# Reading a nanobody interface through its substitutions

The starting design was a 121-residue nanobody (VHH) that sat against a largely helical surface of a carboxymuconolactone decarboxylase-like domain-containing protein from an unclassified Oleiphilus.

Target sequence: MSEQNKNLHATEDRKDVIAKLQELSPDFVGMISEFALGKVFDRPVLDDKLKEVVAITALISLGTERLLGHLESALADGFSKDELAEIIMLASIYLGFPRAIDAMLMLHEVASVQSNTAGLQGEK

Starting nanobody: QVQLVESGGGLVQAGGSLRLSCAASGFRFYGALIAWYRQAPGKEREWVAAITSILGRTRYADSVKGRFTISRDNAKNTVYLQMNSLKPEDTAVYYCNVERGFLNIPIEEYWGQGTQVTVSA

Backbone model:
Amino acid sequence: MSEQNKNLHATEDRKDVIAKLQELSPDFVGMISEFALGKVFDRPVLDDKLKEVVAITALISLGTERLLGHLESALADGFSKDELAEIIMLASIYLGFPRAIDAMLMLHEVASVQSNTAGLQGEK
Amino acid sequence: QVQLVESGGGLVQAGGSLRLSCAASGFRFYGALIAWYRQAPGKEREWVAAITSILGRTRYADSVKGRFTISRDNAKNTVYLQMNSLKPEDTAVYYCNVERGFLNIPIEEYWGQGTQVTVSA
């Protein structure tokens, strides 16, 4: 983690992001905590893997930079590169190749970083 | 109301074993990164082990690899740290930490009160 922490900047310093959001509006952070986590993610019907697939697919369609960090987080949780590529391939037939190509390139970038920082230690 | 309660600490001779527990109430563990940290007197708190909620990937600090095992029981909302082959250097207050994120932003973080582990020579 100490040396791998240095290249988590491929996306964003996670502590800096939350600190800025809390500084700007604690209420907004509270809305995410209470609604997104507490009332939606905590629902028991779908397993967590299915919830993650839905999230990735939606982020592909939006074309947001948040997808890069989300793919990084999914790899760290133990999703394989092949699983994420299959999700993107399936999404492509509904979302189109431009979004899917962008998502594949993001996956390639994140997987290359994860490979270089294998053995996450001291992770936060 | 969210609470984390650690237990299982105590005094043990070098080479012995302890099993720490972290029981959570007021939220579920899924979607969370659950970790154990420790802090010896006069030292900074250091990370020990972590387990992810979706796929249960485990990671360990080099100083504890092969000796410590983190596991979870989602039905009991509890995470365990099995500590074997304990050394005097493992003496510390052990803390449970839960972080829940959204879009890779750490939205929620909770700490327990800690449990003392003392390993005598």

Residues are numbered sequentially along each chain, without an antibody numbering scheme. All structures and outcomes here were computed from models of the interface, and none was measured.

All three binding loops took part. CDR1 lay against target Phe41, Asp42, Asp48 and Lys51, while CDR2 gathered around target Asp77, Gly78 and Phe79. CDR3 laid nonpolar side chains along the helices and formed salt bridges with target Arg14 and Asp42.

Each mutant was built from, and compared with, the best design so far, called the incumbent.

## 1. R28I+P106I

Binder Arg28 hydrogen-bonded to the backbone of target Asp42, and binder Pro106 rested on target Arg14 and Ile18. Modelled in the complex, the R28I+P106I mutant was seemingly a weaker binder.

Ile28 found no lasting partner, and Ile106 exchanged target Ile18 for Lys15. Losing either arginine's bond or proline's rigidity could have been responsible.

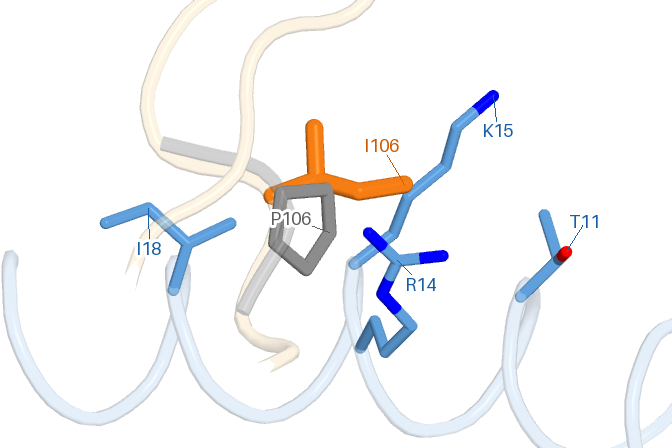
P106I near target Arg14, Lys15 and Ile18, with the old side chain gray, the new one orange and target residues blue. The close-ups each come from a single predicted structure, whose polar contacts are dashed; the text goes by what most predictions agree on, which may be fewer bonds.

## 2. I107S

Binder Ile107 nestled against target Ile32, Ser33 and Leu37. The prediction was that I107S, if tested, should come out far behind the incumbent.

The mutant could not be placed reliably on the target. Small, polar serine probably left this mostly hydrophobic patch uncovered.

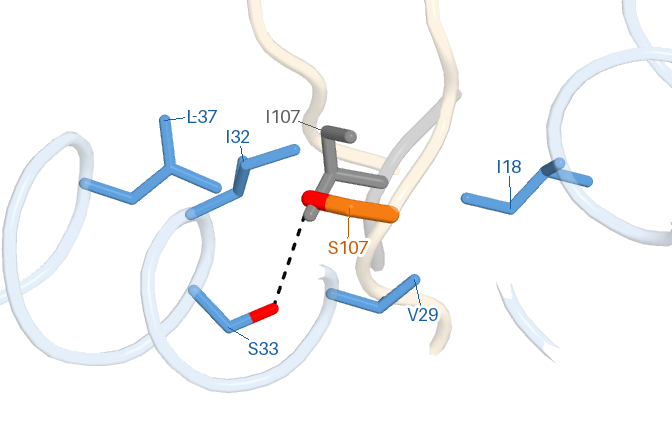
I107S beside target Ile32, Ser33 and Leu37.

## 3. R59K+I105V

Binder Arg59 touched target Leu120 and Glu123, and binder Ile105 met target Val17, Ile18 and Leu21. When R59K+I105V was introduced, predicted binding declined.

The nanobody shifted, Lys59 moved to target Leu8, and Val105 no longer reached target Leu21. Both substitutions were conservative but shortened a side chain, so lost reach at either site may have mattered.

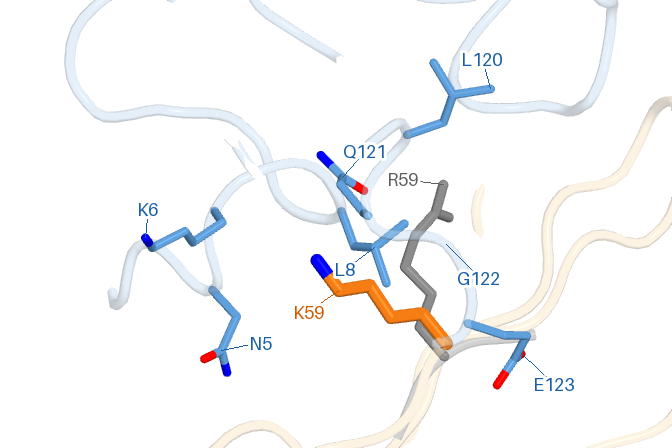
R59K with target Leu8, Leu120 and Glu123.

## 4. I54L+G56R

Binder Ile54 sat among target Asp48, Lys49, Asp77 and Phe79, while binder Gly56 only grazed that same Asp77. The computed effect of I54L+G56R was unfavorable.

Leu54 lost target Lys49, Arg56 made no stable contact, and neighboring hydrogen bonds to target Asp77 disappeared. Leucine's different branching or the loss of glycine's flexibility may have disturbed the loop.

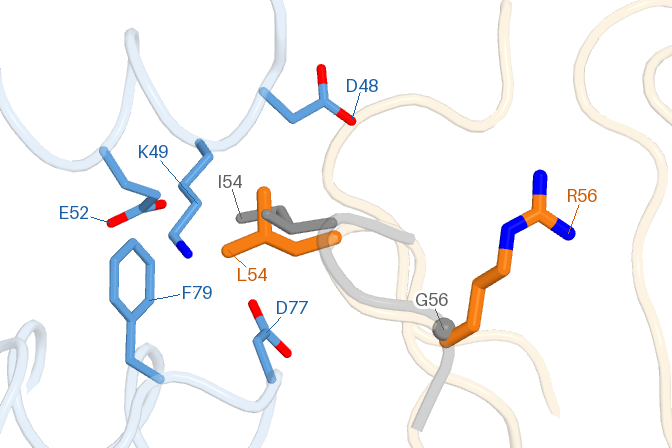
I54L+G56R among target Asp48, Lys49, Asp77 and Phe79.

## 5. T52Q

Binder Thr52 hydrogen-bonded to both the backbone and side chain of target Asp77. In the modelled complex, T52Q seemed to bind about as well as the incumbent.

Gln52 still touched the aspartate but formed neither bond, suggesting that these bonds added little. An interface hydrogen bond often merely replaces one to water. Threonine was retained.

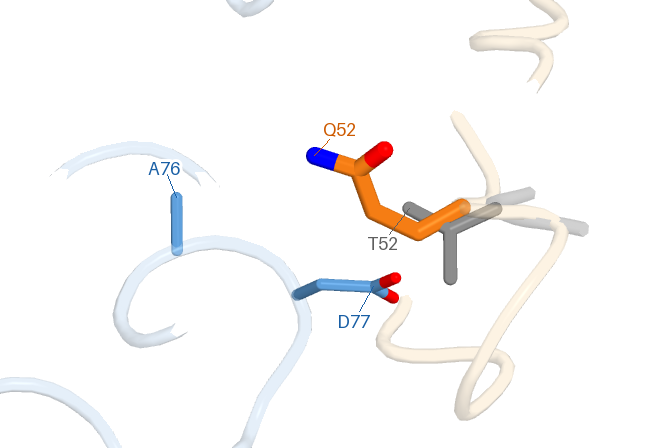
T52Q next to target Ala76 and Asp77.

## 6. N104D+I105V

Binder Asn104 hydrogen-bonded to target Arg14 and touched target Gly69; binder Ile105 covered target Val17, Ile18 and Leu21. In a test, N104D+I105V would be expected to trail the incumbent.

The nanobody moved, and Asp104 bonded to target Ser73 in place of Arg14. Val105 only brushed the surface. Its poorer packing echoed mutant 3, although valine was never tried alone here.

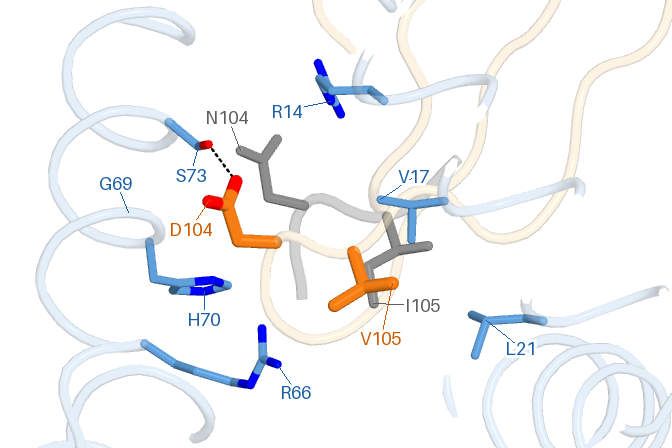
N104D+I105V with target Arg14, Val17, Leu21 and Ser73.

## 7. I107Y

Binder Ile107, seated on target Ile32, Ser33 and Leu37, was replaced by an aromatic residue. With I107Y in place, modelled binding declined.

Tyr107 kept target Ile32 but left Ser33 and Leu37 for Ile18 and Leu21, and hydrogen bonds were lost in CDR2 and CDR3. Taken with the serine result, this suggested a site selective for shape as well as hydrophobicity.

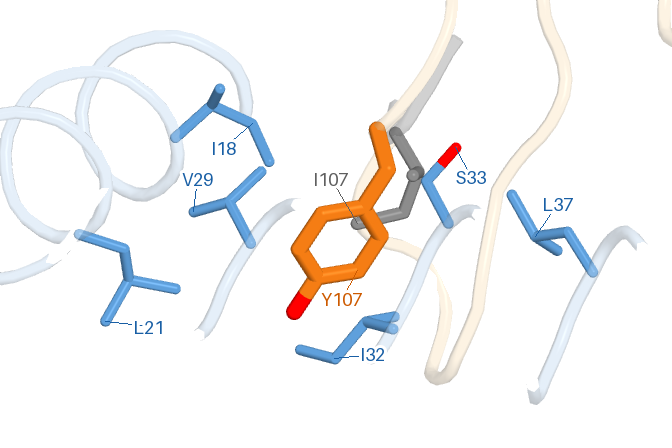
I107Y among target Ile18, Leu21, Ile32 and Leu37.

## 8. I105W

Binder Ile105 occupied the nonpolar patch formed by target Val17, Ile18 and Leu21. For I105W against this target, the prediction was unfavorable.

Trp105 gained target Arg14 and Arg66 but lost Leu21. The nanobody shifted, and binder Glu99 lost its salt bridge to target Arg14. The bulky indole probably fitted only by displacing its surroundings.

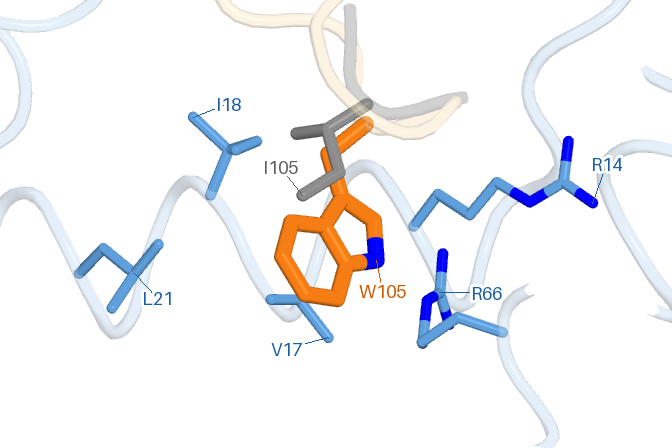
I105W with target Arg14, Val17, Ile18, Leu21 and Arg66.

## 9. N104E+E108D

Binder Asn104 contacted target Arg14 and Gly69, while binder Glu108 bonded to target Ser33 and leaned on Leu37 beside it. The N104E+E108D mutant, modelled with the target, was seemingly a stronger binder and became the incumbent.

Glu104 kept a backbone bond to target Arg14 and added hydrogen bonds to target His70 and Ser73. Asp108 kept only its bond to target Ser33. Glutamate's length plausibly let it reach the histidine, which aspartate had not done in mutant 6, but the gain could not be assigned to either substitution alone.

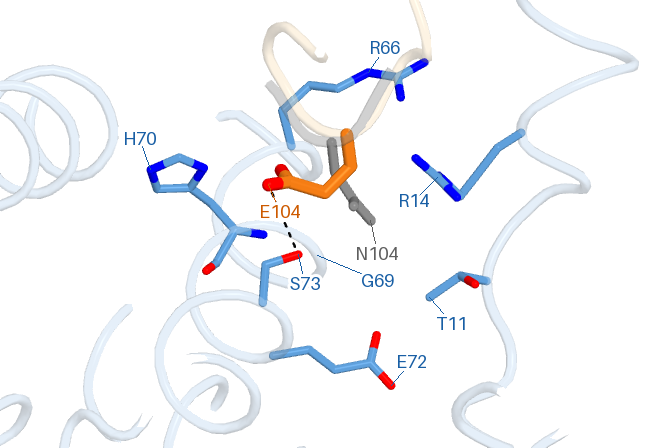
N104E with target Arg14, Gly69, His70 and Ser73.

## 10. R57H+R59Y

In the new incumbent, binder Arg57 bonded to the backbone of target Leu75 and Ala76, and binder Arg59 scarcely reached target Gly122. If tested, R57H+R59Y was expected to come out ahead, and both substitutions were carried forward.

His57 settled against target Asp77, while Tyr59 took over hydrogen bonding to the backbone of target Ala76. Rings have fewer rotatable bonds than arginine, so the pair may have been cheaper to hold in place.

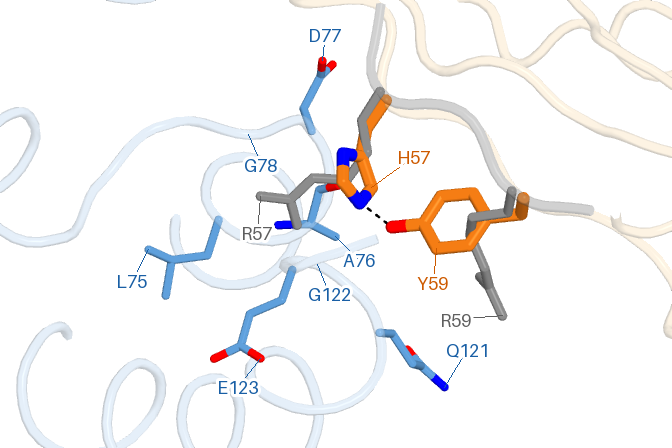
R57H+R59Y near target Leu75, Ala76, Asp77 and Gly122.

## 11. S53Y+I107M

The backbone of binder Ser53 bonded to target Asp77, and binder Ile107 still lay on target Ile32, Ser33 and Leu37. When S53Y+I107M entered the incumbent, predicted binding fell sharply.

No trustworthy arrangement emerged, leaving no contacts to interpret. The earlier sensitivity of position 107 made methionine a suspect, but tyrosine could also have crowded CDR2.

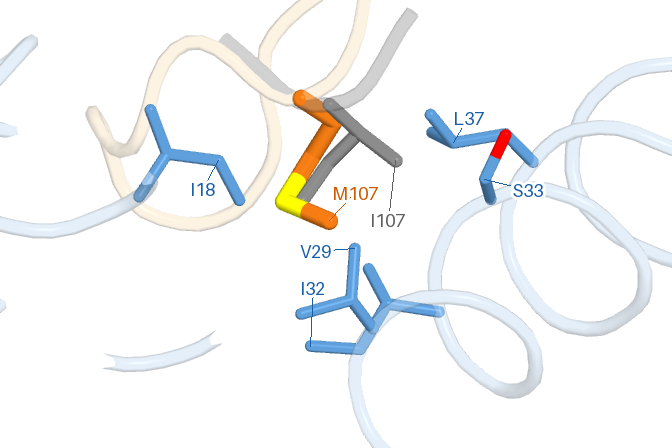
I107M beside target Ile32, Ser33 and Leu37.

## 12. I54V+E104N

Binder Ile54 now touched target Glu52 as well as its original partners, and binder Glu104 bonded to target His70 and Ser73. The predicted effect of I54V+E104N was unfavorable.

Val54 lost target Glu52. Asn104 bonded to target Arg14 and Ser73 but missed His70. Each shorter side chain gave up a partner, and either loss may have contributed.

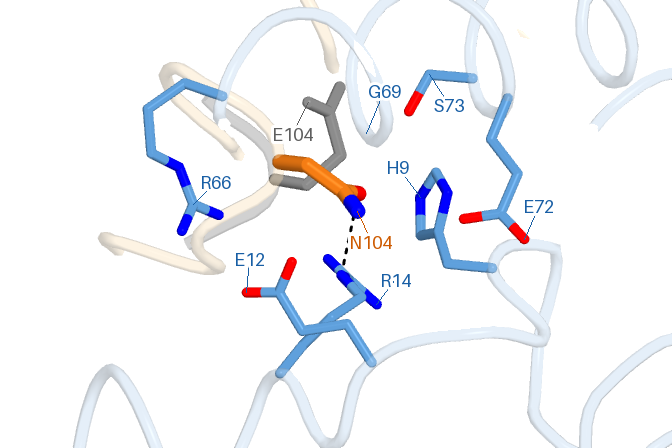
E104N with target Arg14, Gly69 and Ser73.

## 13. L55N

Binder Leu55 lay against target Lys49, Asp77, Gly78 and Phe79, with its backbone bonded to the aspartate. Modelled in the complex, L55N appeared to bind more strongly and became the incumbent.

Asn55 kept the backbone bond and added side-chain hydrogen bonds to target Lys49 and Asp77. Close to leucine in size, but able to accept a bond from lysine and donate one to aspartate, asparagine probably suited this charged site better.

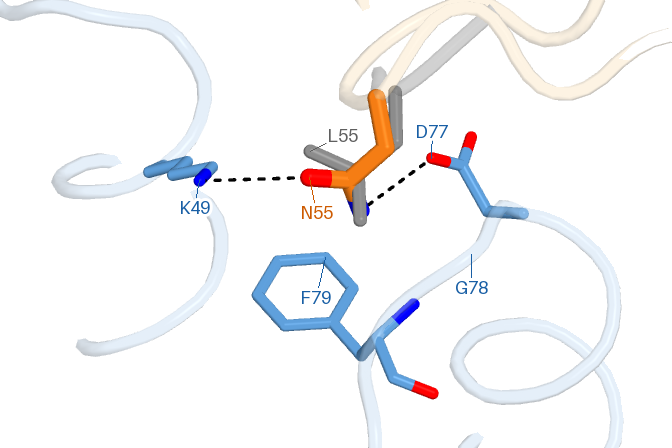
L55N among target Lys49, Asp77, Gly78 and Phe79.

## 14. I54R+E99L

Binder Ile54 was surrounded by target Asp48, Lys49, Glu52, Asp77 and Phe79, whereas binder Glu99 by now only skimmed target His9 and Ala10. Put to a test, I54R+E99L would be expected to finish far behind.

The nanobody repositioned, with Arg54 on target Ser73 and Leu99 on target Thr11, Arg14 and Lys15. Despite the nearby acids, arginine may have been too long for isoleucine's niche, though Leu99 could also have driven the move.

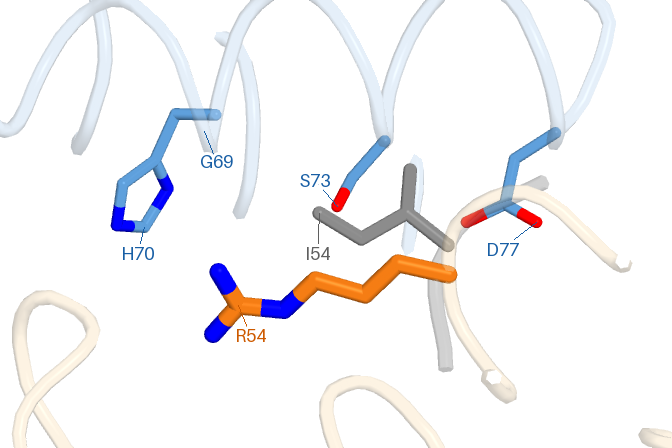
I54R near target His70, Ser73 and Asp77, with the old binder laid onto the new pose.

## 15. Y59R+E104N

Binder Tyr59 touched target Leu8 and bonded to the backbone of target Ala76; binder Glu104 bonded to target His70 and Ser73. When Y59R+E104N restored both starting residues, computed binding declined steeply.

Arg59 moved to target Gln121, Asn104 lost target His70, and the nanobody shifted, rearranging even CDR1's contacts. Tyrosine and glutamate may together have steadied its orientation.

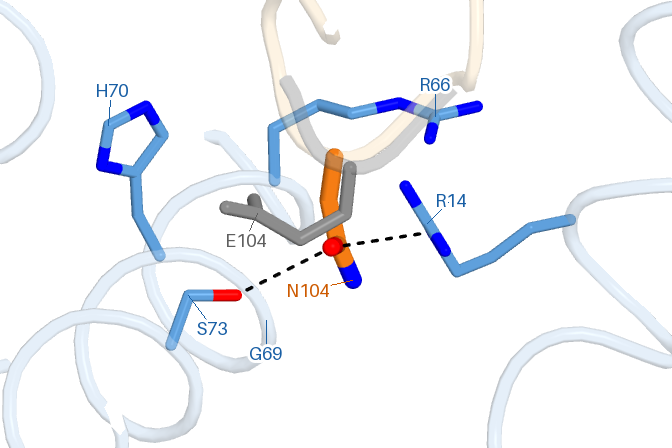
E104N beside target Arg14, Gly69, His70 and Ser73.

## 16. I54V

Binder Ile54, contacting target Asp48, Lys49, Glu52, Asp77 and Phe79, was this time changed alone. The prediction for I54V was unfavorable.

Val54 again lost target Glu52 while keeping the other partners, and neighboring bonds to target Asp77 rearranged. Isoleucine's extra carbon apparently helped fill the site. This also cautioned against blaming mutant 12 entirely on E104N.

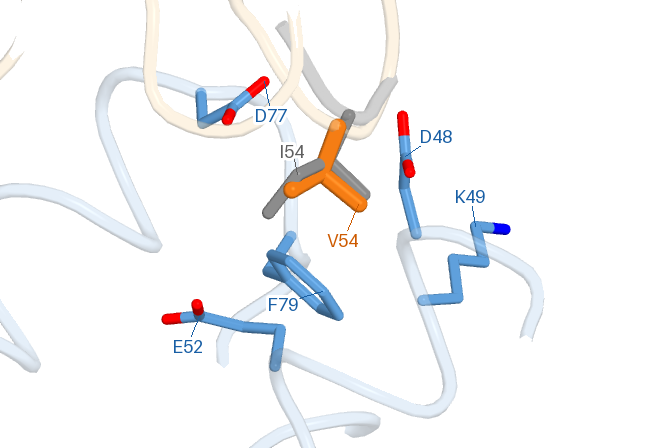
I54V among target Asp48, Lys49, Glu52, Asp77 and Phe79.

## 17. Y59P+P106S

Binder Tyr59 spanned target Leu8 and Ala76, and binder Pro106 rested on target Ala10, Arg14, Lys15 and Ile18. If tested, Y59P+P106S was predicted to fall far short of the incumbent.

In a shifted complex, Pro59 had no consistent partner, Ser106 kept only target Arg14, and binder Ser53 lost its bonds to target Asp77. Besides reducing contact, adding or removing a proline may have altered the backbone's shape.

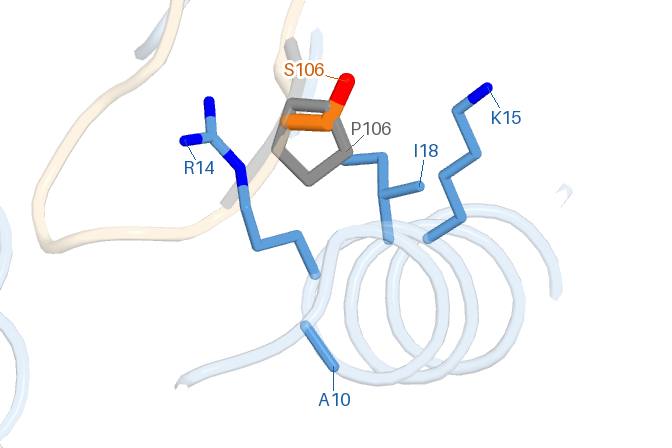
P106S with target Ala10, Arg14, Lys15 and Ile18.

## 18. H57V

Binder His57 now leaned on target Gly78. The modelled H57V mutant was seemingly no different as a binder, so histidine stayed.

Val57 touched target Asp77 instead, and binder Asn55 traded a bond to that aspartate's side chain for one to its backbone. The imidazole ring appeared to be dispensable.

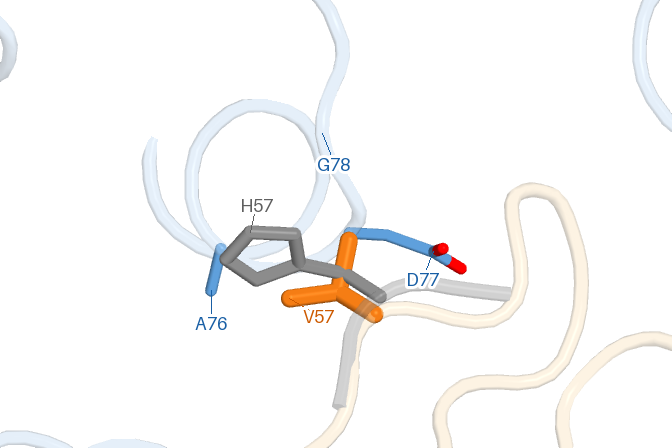
H57V near target Ala76, Asp77 and Gly78.

## The final design and what the target favored

The best design carried L55N+R57H+R59Y+N104E+E108D. It was predicted to bind far better than the start, and its interface was modelled with confidence.

Final nanobody: QVQLVESGGGLVQAGGSLRLSCAASGFRFYGALIAWYRQAPGKEREWVAAITSINGHTYYADSVKGRFTISRDNAKNTVYLQMNSLKPEDTAVYYCNVERGFLEIPIDEYWGQGTQVTVSA

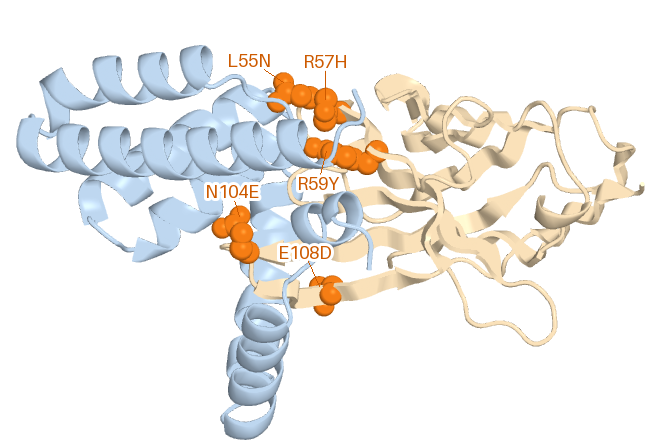
The whole final complex, with the target pale blue, the binder pale orange and side chains that differ from the start as orange spheres.

In CDR3, the predictions favored medium-sized aliphatic side chains on the target's helices: binder Ile107 on target Ile32 and Leu37, and binder Ile105 on target Val17 and Ile18. They also favored designs with Pro106 and with Glu104 reaching target His70 and Ser73, although those positions were only changed alongside others.

In CDR2, they favored a snug Ile54 and a polar Asn55 linking target Lys49 and Asp77. Binder Tyr59, bonded to the target backbone, had support only from paired substitutions, while binder positions 52 and 57 each tolerated a replacement. Binder Tyr30, Arg100, Phe102 and Leu103 also lined the interface but were never varied.

The predictions argued against serine or tyrosine at binder position 107, tryptophan at 105 and even the small step to valine at 54. Every mutant that replaced one of these isoleucines fared worse. The favored binder kept their packing intact and surrounded it with polar groups able to reach their partners.